Researcher: The target is a universal stress protein from Gammaproteobacteria, with this sequence: MSYQHILVAVDLSDASHKLIEKAIAQAKPTNSQLSIVFVDEEHIVKDSQEEKRFTQKLQSLAESCDYPITETLIVMGDLHMKVAGLVENKEFDLVVFGHHHNLISRMFSSAPKLVNNVNADLLVVYLDD

The starting antibody Fv is: VH: QVQLQESGPGLVKPSETLSLTCTVSGFSDEYAYNHWVRQAPGKGLEWLGVIANDGESNYNTPFTSRLTISVDTSKNQFSLKLSSVTAADTAVYYCARHEWYGGEHWGQGTLVTVSS VL: EIVLTQSPDFQSVTPKEKVTITCRASQSVGKLLHWYQQKPDQSPKLLIKHVNKLQSGIPSRFSGSGSGTDFTLTINSLEAEDAATYYCQQTYSDSRTFGQGTKLEIK

Predicted complex (target, then binder):
Amino acid sequence: MSYQHILVAVDLSDASHKLIEKAIAQAKPTNSQLSIVFVDEEHIVKDSQEEKRFTQKLQSLAESCDYPITETLIVMGDLHMKVAGLVENKEFDLVVFGHHHNLISRMFSSAPKLVNNVNADLLVVYLDD
Amino acid sequence: QVQLQESGPGLVKPSETLSLTCTVSGFSDEYAYNHWVRQAPGKGLEWLGVIANDGESNYNTPFTSRLTISVDTSKNQFSLKLSSVTAADTAVYYCARHEWYGGEHWGQGTLVTVSS
Amino acid sequence: EIVLTQSPDFQSVTPKEKVTITCRASQSVGKLLHWYQQKPDQSPKLLIKHVNKLQSGIPSRFSGSGSGTDFTLTINSLEAEDAATYYCQQTYSDSRTFGQGTKLEIK
Repeated sequence: MSYQHILVAVDLSDASHKLIEKAIAQAKPTNSQLSIVFVDEEHIVKDSQEEKRFTQKLQSLAESCDYPITETLIVMGDLHMKVAGLVENKEFDLVVFGHHHNLISRMFSSAPKLVNNVNADLLVVYLDD
Repeated sequence: QVQLQESGPGLVKPSETLSLTCTVSGFSDEYAYNHWVRQAPGKGLEWLGVIANDGESNYNTPFTSRLTISVDTSKNQFSLKLSSVTAADTAVYYCARHEWYGGEHWGQGTLVTVSS
Repeated sequence: EIVLTQSPDFQSVTPKEKVTITCRASQSVGKLLHWYQQKPDQSPKLLIKHVNKLQSGIPSRFSGSGSGTDFTLTINSLEAEDAATYYCQQTYSDSRTFGQGTKLEIK
């Protein structure tokens, strides 16, 4: 199975590294593009100073990855609509996210609309902590 | 600032086990990869292996039968054991740590001589 | 095992000149190729990650290029402090390897 551009949705918690490692494993054999989106499900980004801080943290994460990161993105607000829009506009063909994410819960509570409108494969990763 | 310090015997007899410990301090305590690299006198760098803080490891292929790398996160240490050593194993041994948010850090290296 | 072959093995260089070091991989490593600097009696230091990503605190005179099997490290106006041995490293394989090294000396 070959993906061209993979999107990894992270919350910048300690578990984010496992999620990114799984995405790298998918990307590496075919030299796929890999991008990371920070998903602020809990509205912890309150103002422009916080946005700058999380942007810098996300950039540092991308710089430390064992795989080149094409793009870093931040999503706030209505998360399922924003992720679906990113997939469509930037032509991601795989989205990777953790099963303990509030994003998953919110995406699947709107499941018929989201699942039917996302034109990408979804990989849900078990995170044991 | 992250600091790494190698420790262990500087002299090891042939056929015995070379054993080294790397102690990590000043780290962010994020998920990390812990490496061993060696350099024979006057020679280039040779990667030996890696262990993640969760215990997952990979070894350089020629060393898989002789090398064990372990991690003890409660002591902020990771270790190297290389069995059945010969004079060819004489080298400076470096530990290194790659942190997800804190970048790459190296110890100063420790010379281990294999000699009767 | 992926073998990395550097060229030249040794180069004596005048300050302010441009220096080019090459690294050839025995098979494609994509962009998973990195450059290290090692000064005498010091630990290796990561200069460039993923072919061309300059690390924090590294002077802009250092740059990298290439892909697949052929890679280049360039120093665009050599400084005296750049006298060191330079190594390429691949991380495509689980069994990571270094090149044999290129030693730069100042005339």

Modeller: Every structure and binding outcome discussed here comes from a computational prediction, and none is measured.

Researcher: Numbering each chain sequentially, take heavy-chain Asp54Tyr. Before I order it, does it hurt binding?

Modeller: Yes, predicted binding suffers badly. Asp54, in CDR-H2, forms a salt bridge with target Lys18. Tyrosine removes the charge and adds bulk, either of which could matter, but the mutant has no reliable docked structure to inspect. The starting design remains the parent sequence, meaning the best so far.

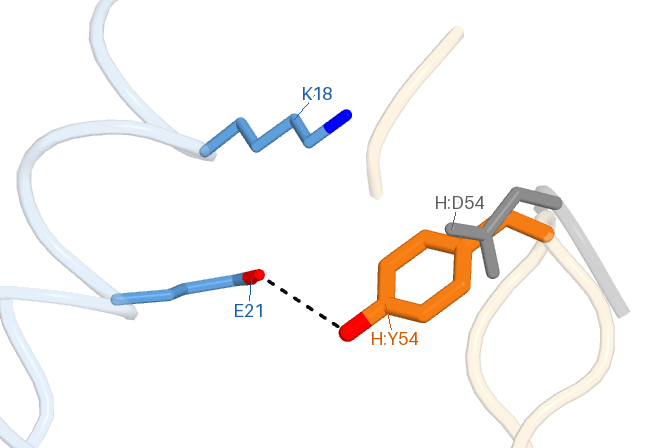
Heavy-chain Asp54Tyr, with the old side chain gray, the new one orange, and target Lys18 and Glu21 blue. In every panel, a dashed line is a polar contact in that particular model; only those that persist from model to model count as bonds in the text.

Researcher: Would the heavy-chain Tyr31Arg mutant bind less well than the parent sequence?

Modeller: Yes, it is predicted to bind less well. The Tyr31 ring in CDR-H1 rests against target His17, while with arginine the antibody's placement is uncertain. A flexible, charged side chain may be a poor substitute for a flat ring beside histidine.

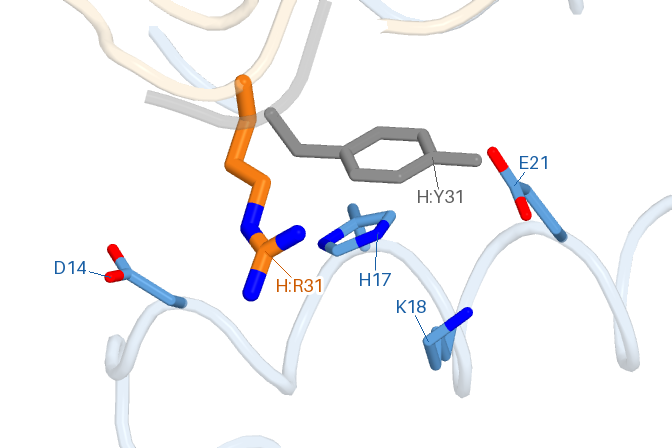
Heavy-chain Tyr31Arg with target Asp14, His17, Lys18 and Glu21.

Researcher: Is binding lower or higher after heavy-chain Asp54Phe + Glu56Lys with light-chain Leu32Val + His50Ile?

Modeller: Much lower, by prediction. In the parent sequence, heavy-chain Asp54 pairs with target Lys18, which heavy-chain Glu56 grazes. Light-chain Leu32 lies against target Lys28 and Tyr67, and light-chain His50 covers target Asp66, Tyr67 and Pro68, hydrogen-bonding to the Tyr67 backbone. The mutant cannot be placed with confidence. Charge repulsion and poorer packing are both plausible, but no single change can be blamed.

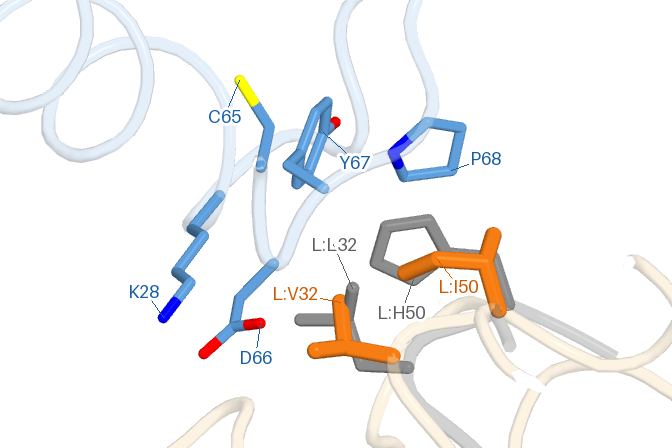
Light-chain His50Ile and Leu32Val with target Lys28, Cys65, Asp66, Tyr67 and Pro68.

Researcher: Can you tell me whether heavy-chain Trp100Leu improves or worsens binding?

Modeller: It improves predicted binding. Trp100, in CDR-H3, contacts target His17, Ile20, Leu61 and Cys65. Leucine meets target Asp14, His17 and Leu61, and keeps the backbone hydrogen bond to target Ser64. Next door, heavy-chain Tyr101 gains hydrogen bonds to the backbone of target Leu12 and Ser13, so the smaller residue may let the loop settle better.

The gain comes despite losing the heavy-chain Asp54 salt bridge and the bonds from light-chain Lys49 to the backbone of target Ser64 and Cys65. This mutant becomes the parent sequence.

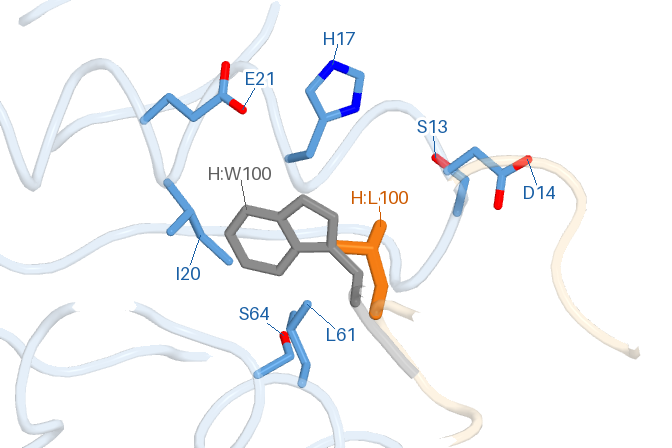
Heavy-chain Trp100Leu with target Asp14, His17, Ile20, Leu61 and Ser64.

Researcher: For heavy-chain Leu100Trp + Tyr101Phe + Gly102Lys with light-chain Lys31Ala, which way does binding move?

Modeller: Downward, in the prediction. The restored tryptophan reaches target Ile20, Glu21 and Cys65, but Phe101 touches only target Leu61. Lacking a hydroxyl, it loses tyrosine's hydrogen bonds to target Leu12, Ser13 and Ser16. Heavy-chain Lys102 finds no lasting partner, and light-chain position 31 skims target Pro68 either way. The lost bonds may contribute, though their effect is not isolated.

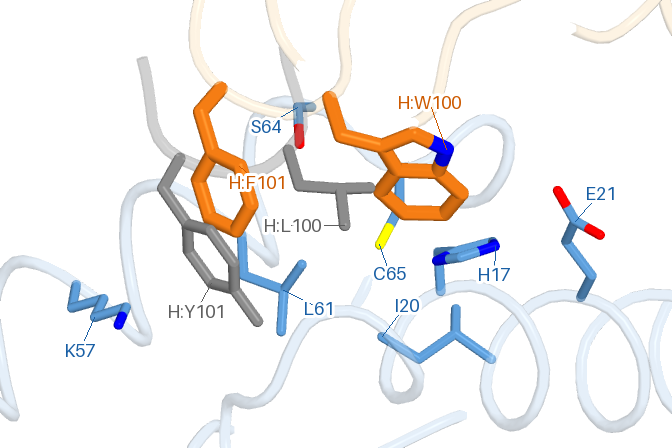
Heavy-chain Leu100Trp and Tyr101Phe with target His17, Ile20, Glu21, Leu61 and Cys65.

Researcher: Before I put light-chain Lys49Asn on the order sheet, does it hurt binding?

Modeller: Yes, modelled binding suffers greatly. This framework position hydrogen-bonds to the backbone of target Glu63 with either residue, but the antibody shifts. Heavy-chain Leu100 loses its bond to target Ser64, and heavy-chain Tyr101 loses its bond to target Leu12 and its packing against Ser13. Perhaps the shorter asparagine holds on only by pulling CDR-H3 out of place.

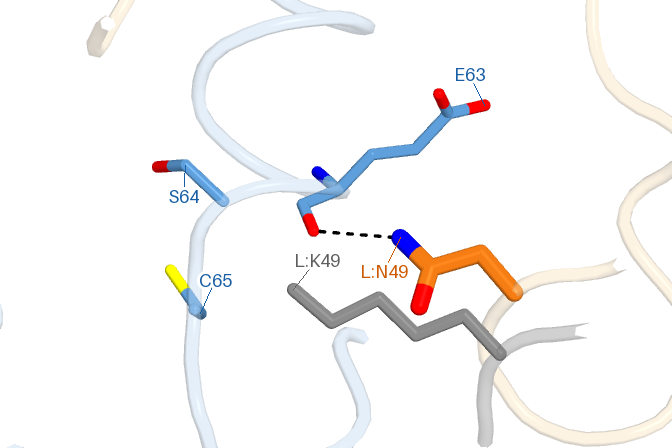
Light-chain Lys49Asn with target Glu63, Ser64 and Cys65.

Researcher: Would heavy-chain Tyr101Thr bind less well than the parent sequence?

Modeller: Yes, far less well, as computed. Tyr101 nestles among target Leu12, Ser13, Lys57 and Leu61, hydrogen-bonding to Ser16 and to the backbone of Leu12 and Ser13. The mutant yields no dependable complex. Threonine has a hydroxyl too, but is probably too short to deliver it to those partners.

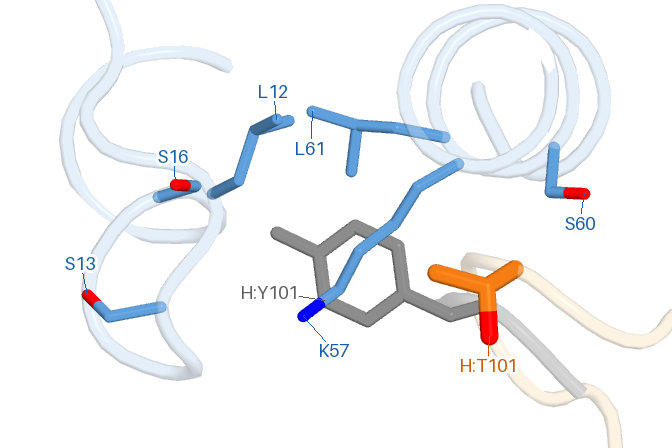
Heavy-chain Tyr101Thr laid onto the parent sequence's pose, with target Leu12, Ser13, Ser16, Lys57 and Leu61.

Researcher: Is binding lower or higher after heavy-chain Tyr101Asn?

Modeller: Predicted binding is much lower. Where tyrosine spans from target Leu61 to the Leu12 loop, asparagine leaves the docking unresolved. Its amide can form hydrogen bonds, but it presumably lacks the reach and broad packing surface of the ring.

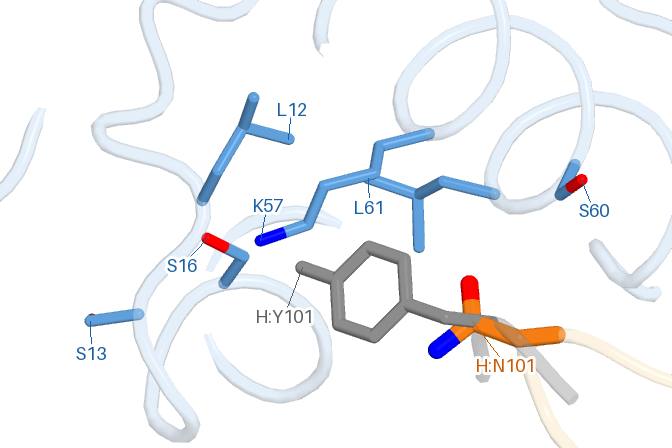
Heavy-chain Tyr101Asn with target Leu12, Ser13, Ser16, Lys57 and Leu61.

Researcher: Does heavy-chain Tyr33Gln improve or worsen binding?

Modeller: It sharply worsens computed binding. Tyr33, in CDR-H1, donates a hydrogen bond to target Glu21. Glutamine could donate one in principle, but is shorter and more flexible, so it may not hold a donor in the same spot. The mutant's structure is too uncertain to confirm that.

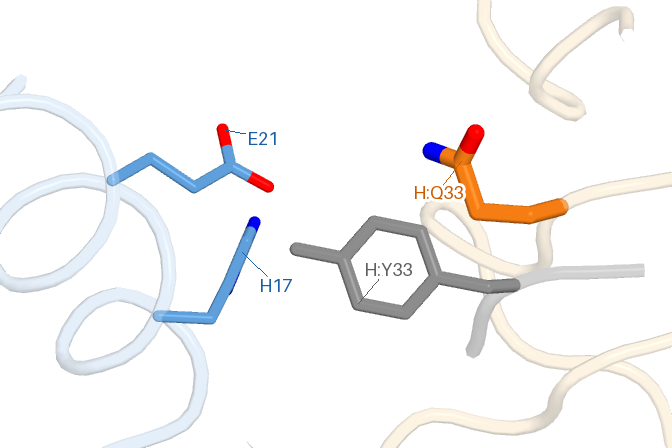
Heavy-chain Tyr33Gln with target His17 and Glu21.

Researcher: For heavy-chain Leu100Ile, what is the direction of any change in binding?

Modeller: Steeply downward, according to the prediction. Leucine fits against target Asp14, His17 and Leu61, whereas its isomer gives no trustworthy arrangement. Isoleucine branches next to the backbone, which could disturb the loop or its fit against the target's helices. Hydrophobicity alone appears insufficient here.

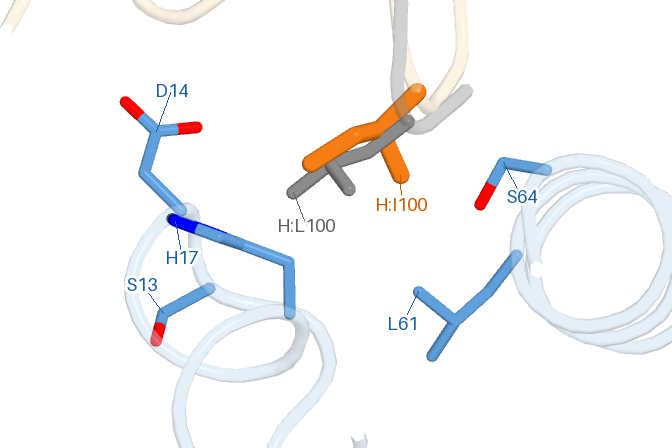
Heavy-chain Leu100Ile with target Ser13, Asp14, His17, Leu61 and Ser64.

Researcher: Before I order heavy-chain Tyr33Phe, tell me: does it hurt binding?

Modeller: Yes, predicted binding suffers. Without the hydroxyl, the hydrogen bond to target Glu21 gives way to a glancing contact, and heavy-chain Leu100 also loses its backbone bond to target Ser64. The drop is smaller than with glutamine, suggesting that tyrosine's ring and polar tip both contribute.

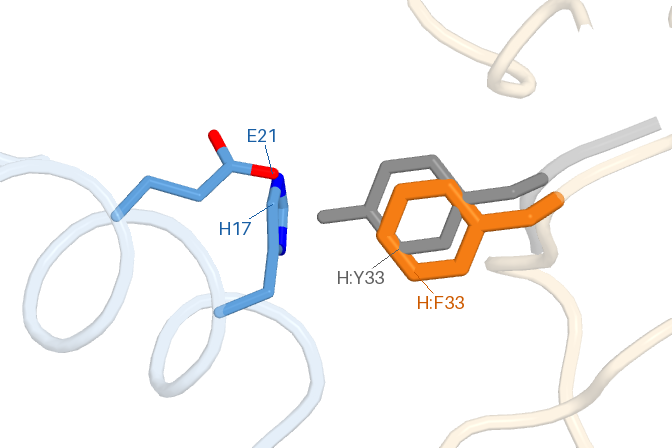
Heavy-chain Tyr33Phe with target His17 and Glu21.

Researcher: Would the heavy-chain Tyr101Val mutant bind less well than the parent sequence?

Modeller: Yes, it is expected to bind far less well. No convincing placement emerges. Valine's side chain cannot replace the hydrogen bonds to target Leu12, Ser13 and Ser16, and offers less surface to target Lys57 and Leu61. Together with threonine and asparagine, it suggests that small residues suit this position poorly, whatever their polarity.

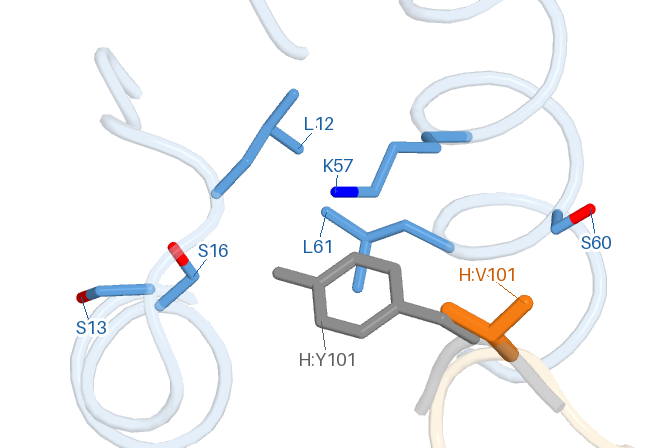
Heavy-chain Tyr101Val with target Leu12, Ser13, Ser16, Lys57 and Leu61.

Researcher: Is binding lower or higher after heavy-chain Asp29Lys?

Modeller: Higher, as modelled. Asp29 in CDR-H1 has no persistent contact, and lysine only brushes target Asp14. However, heavy-chain Glu30 no longer holds its negative charge close to that aspartate, and the backbone of heavy-chain Tyr31 gains a hydrogen bond to it. Light-chain Lys49 also regains its bond to the target Cys65 backbone. A less acidic loop probably sits more comfortably beside target Asp14. Lys29 joins Leu100 in the parent sequence.

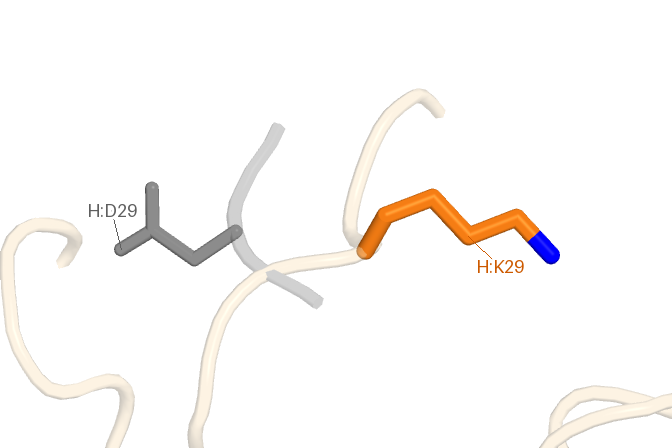
Heavy-chain Asp29Lys, with no target residue near enough to be drawn.

Researcher: Can you tell me whether heavy-chain Leu100Phe + Tyr101Phe with light-chain Tyr92Gln + Ser95Pro improves or worsens binding?

Modeller: It worsens predicted binding. In the heavy chain, Phe100 trades target Asp14 for Ser16 and Ile20, Phe101 keeps most of its packing without the hydrogen bonds, and Tyr31 loses its bonds to target Asp14 and His17. In CDR-L3, Gln92 still bonds to target Lys28, while position 95 has no stable contact before or after. New backbone bonds, from heavy-chain Gly102 to target Ser64 and light-chain Thr91 to target Lys28, apparently do not compensate. The changes' separate effects are unknown.

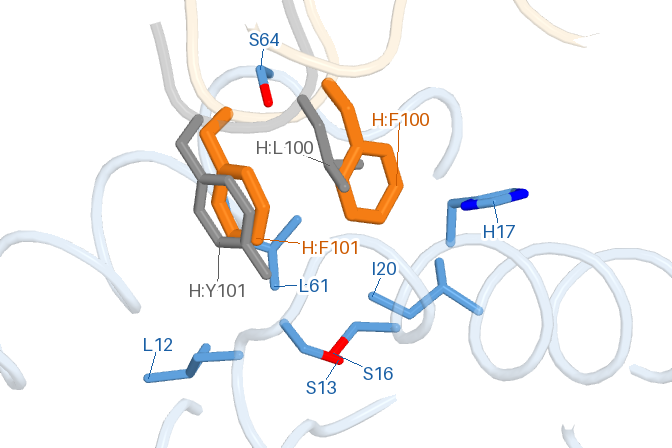
Heavy-chain Tyr101Phe and Leu100Phe with target Leu12, Ser16, His17, Ile20 and Leu61.

Researcher: For heavy-chain Gly102Tyr, which way does binding go?

Modeller: Far downward, by prediction. Neither residue at this CDR-H3 position holds a contact with the target. Heavy-chain Tyr31 loses its backbone bond to target Asp14, but the contacts do not really explain so large a drop. The loop may need glycine's flexibility or small size.

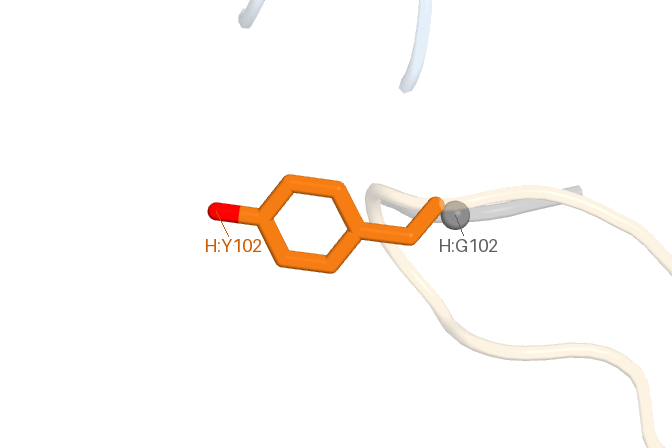
Heavy-chain Gly102Tyr, with no target residue near enough to be drawn.

Researcher: Before heavy-chain Lys29Ser + Glu99Ser + Leu100Phe + Tyr101Phe goes on the order sheet, does it hurt binding?

Modeller: Yes, computed binding suffers. Ser29 gives up the faint contact with target Asp14, and position 99 still just skims target Ser64. Phe100 lies against target His17, Ile20 and Leu61, while Phe101 retains only target Lys57 and Leu61. Heavy-chain Tyr31 also loses packing against target Asp14 and its bond to His17. Once more a mutant carrying Phe101 falls behind, though always alongside other changes.

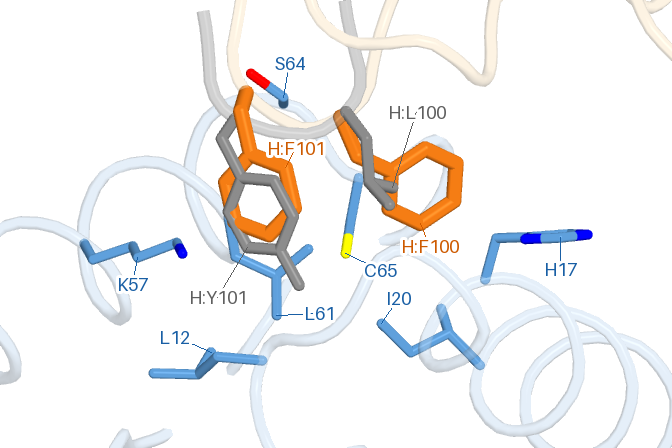
Heavy-chain Tyr101Phe and Leu100Phe with target Leu12, His17, Ile20, Lys57 and Leu61.

Researcher: Would heavy-chain Glu30Asp + Tyr33Lys + His98Gln + Glu99Ala bind less well than the parent sequence?

Modeller: No, it is predicted to bind better. Where Tyr33 hydrogen-bonds to target Glu21, Lys33 forms salt bridges with both Glu21 and Asp66. His98 in CDR-H3 simply leans on target Ser64, whereas Gln98 hydrogen-bonds to its backbone and to target Asp66. Ala99, like the glutamate, hardly meets target Ser64, and heavy-chain Tyr101 adds a backbone bond to target Ser60.

Against that, Asp30 puts a negative charge near target Asp14, and heavy-chain Tyr31 loses its bond to target His17. Better pairing with the target's acidic residues plausibly outweighs those costs, but the credit belongs to the set, which is carried forward.

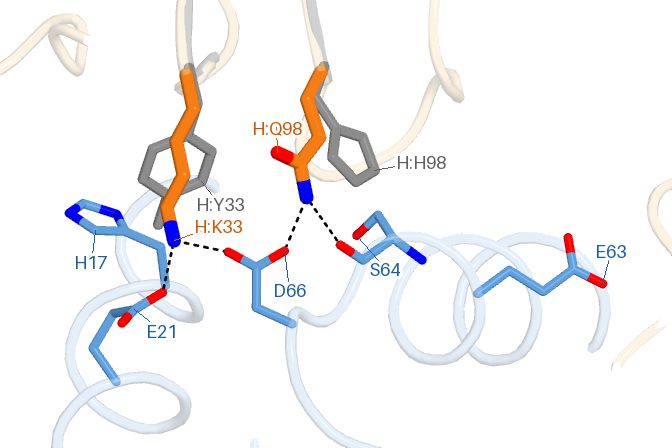
Heavy-chain Tyr33Lys and His98Gln with target His17, Glu21, Glu63, Ser64 and Asp66.

Researcher: Which design is best overall?

Modeller: That one, with predicted binding far better than the start. It carries heavy-chain Asp29Lys + Glu30Asp + Tyr33Lys + His98Gln + Glu99Ala + Trp100Leu, and its interface is modelled with confidence. Its sequence is: VH: QVQLQESGPGLVKPSETLSLTCTVSGFSKDYAKNHWVRQAPGKGLEWLGVIANDGESNYNTPFTSRLTISVDTSKNQFSLKLSSVTAADTAVYYCARQALYGGEHWGQGTLVTVSS VL: EIVLTQSPDFQSVTPKEKVTITCRASQSVGKLLHWYQQKPDQSPKLLIKHVNKLQSGIPSRFSGSGSGTDFTLTINSLEAEDAATYYCQQTYSDSRTFGQGTKLEIK

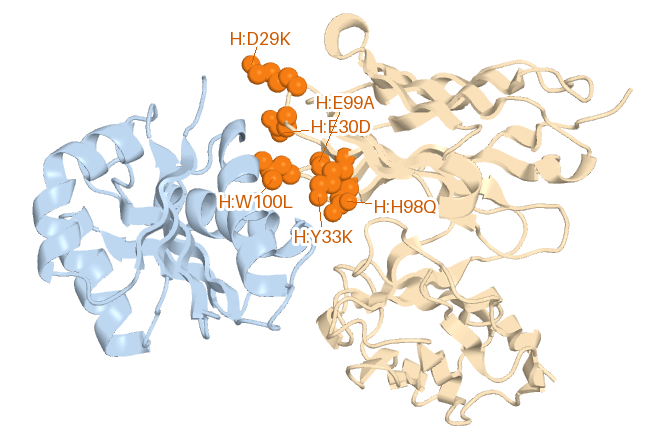
The whole final complex, with the target pale blue, the binder pale orange and side chains that differ from the start as orange spheres.

Researcher: What does this target want from a binder?

Modeller: In the heavy chain, the predictions favor leucine at 100 against target His17 and Leu61, and tyrosine at 101, combining a ring for packing with a hydroxyl for the region around target Leu12, Ser13 and Ser16. They favor a ring at heavy-chain 31 beside target His17, and a long hydrogen-bond donor at 33 facing target Glu21. In the best combination, heavy-chain Lys33 and Gln98 also engage target Asp66. Near target Asp14, lysine does better than aspartate at heavy-chain 29.

In the light chain, the favored design keeps the long Lys49 for the backbone of target Glu63 to Cys65, Leu32 and His50 against target Tyr67 and Pro68, Tyr92 on target Lys28, and Arg96 paired with target Asp66.

The predictions argue against asparagine at light-chain 49. In the heavy chain, they disfavor small residues at 101, isoleucine or tryptophan at 100, tyrosine at 54 or 102, arginine at 31, and glutamine or phenylalanine at 33. Phenylalanine at 100 or 101 is also suspect, though that evidence comes only from combined changes.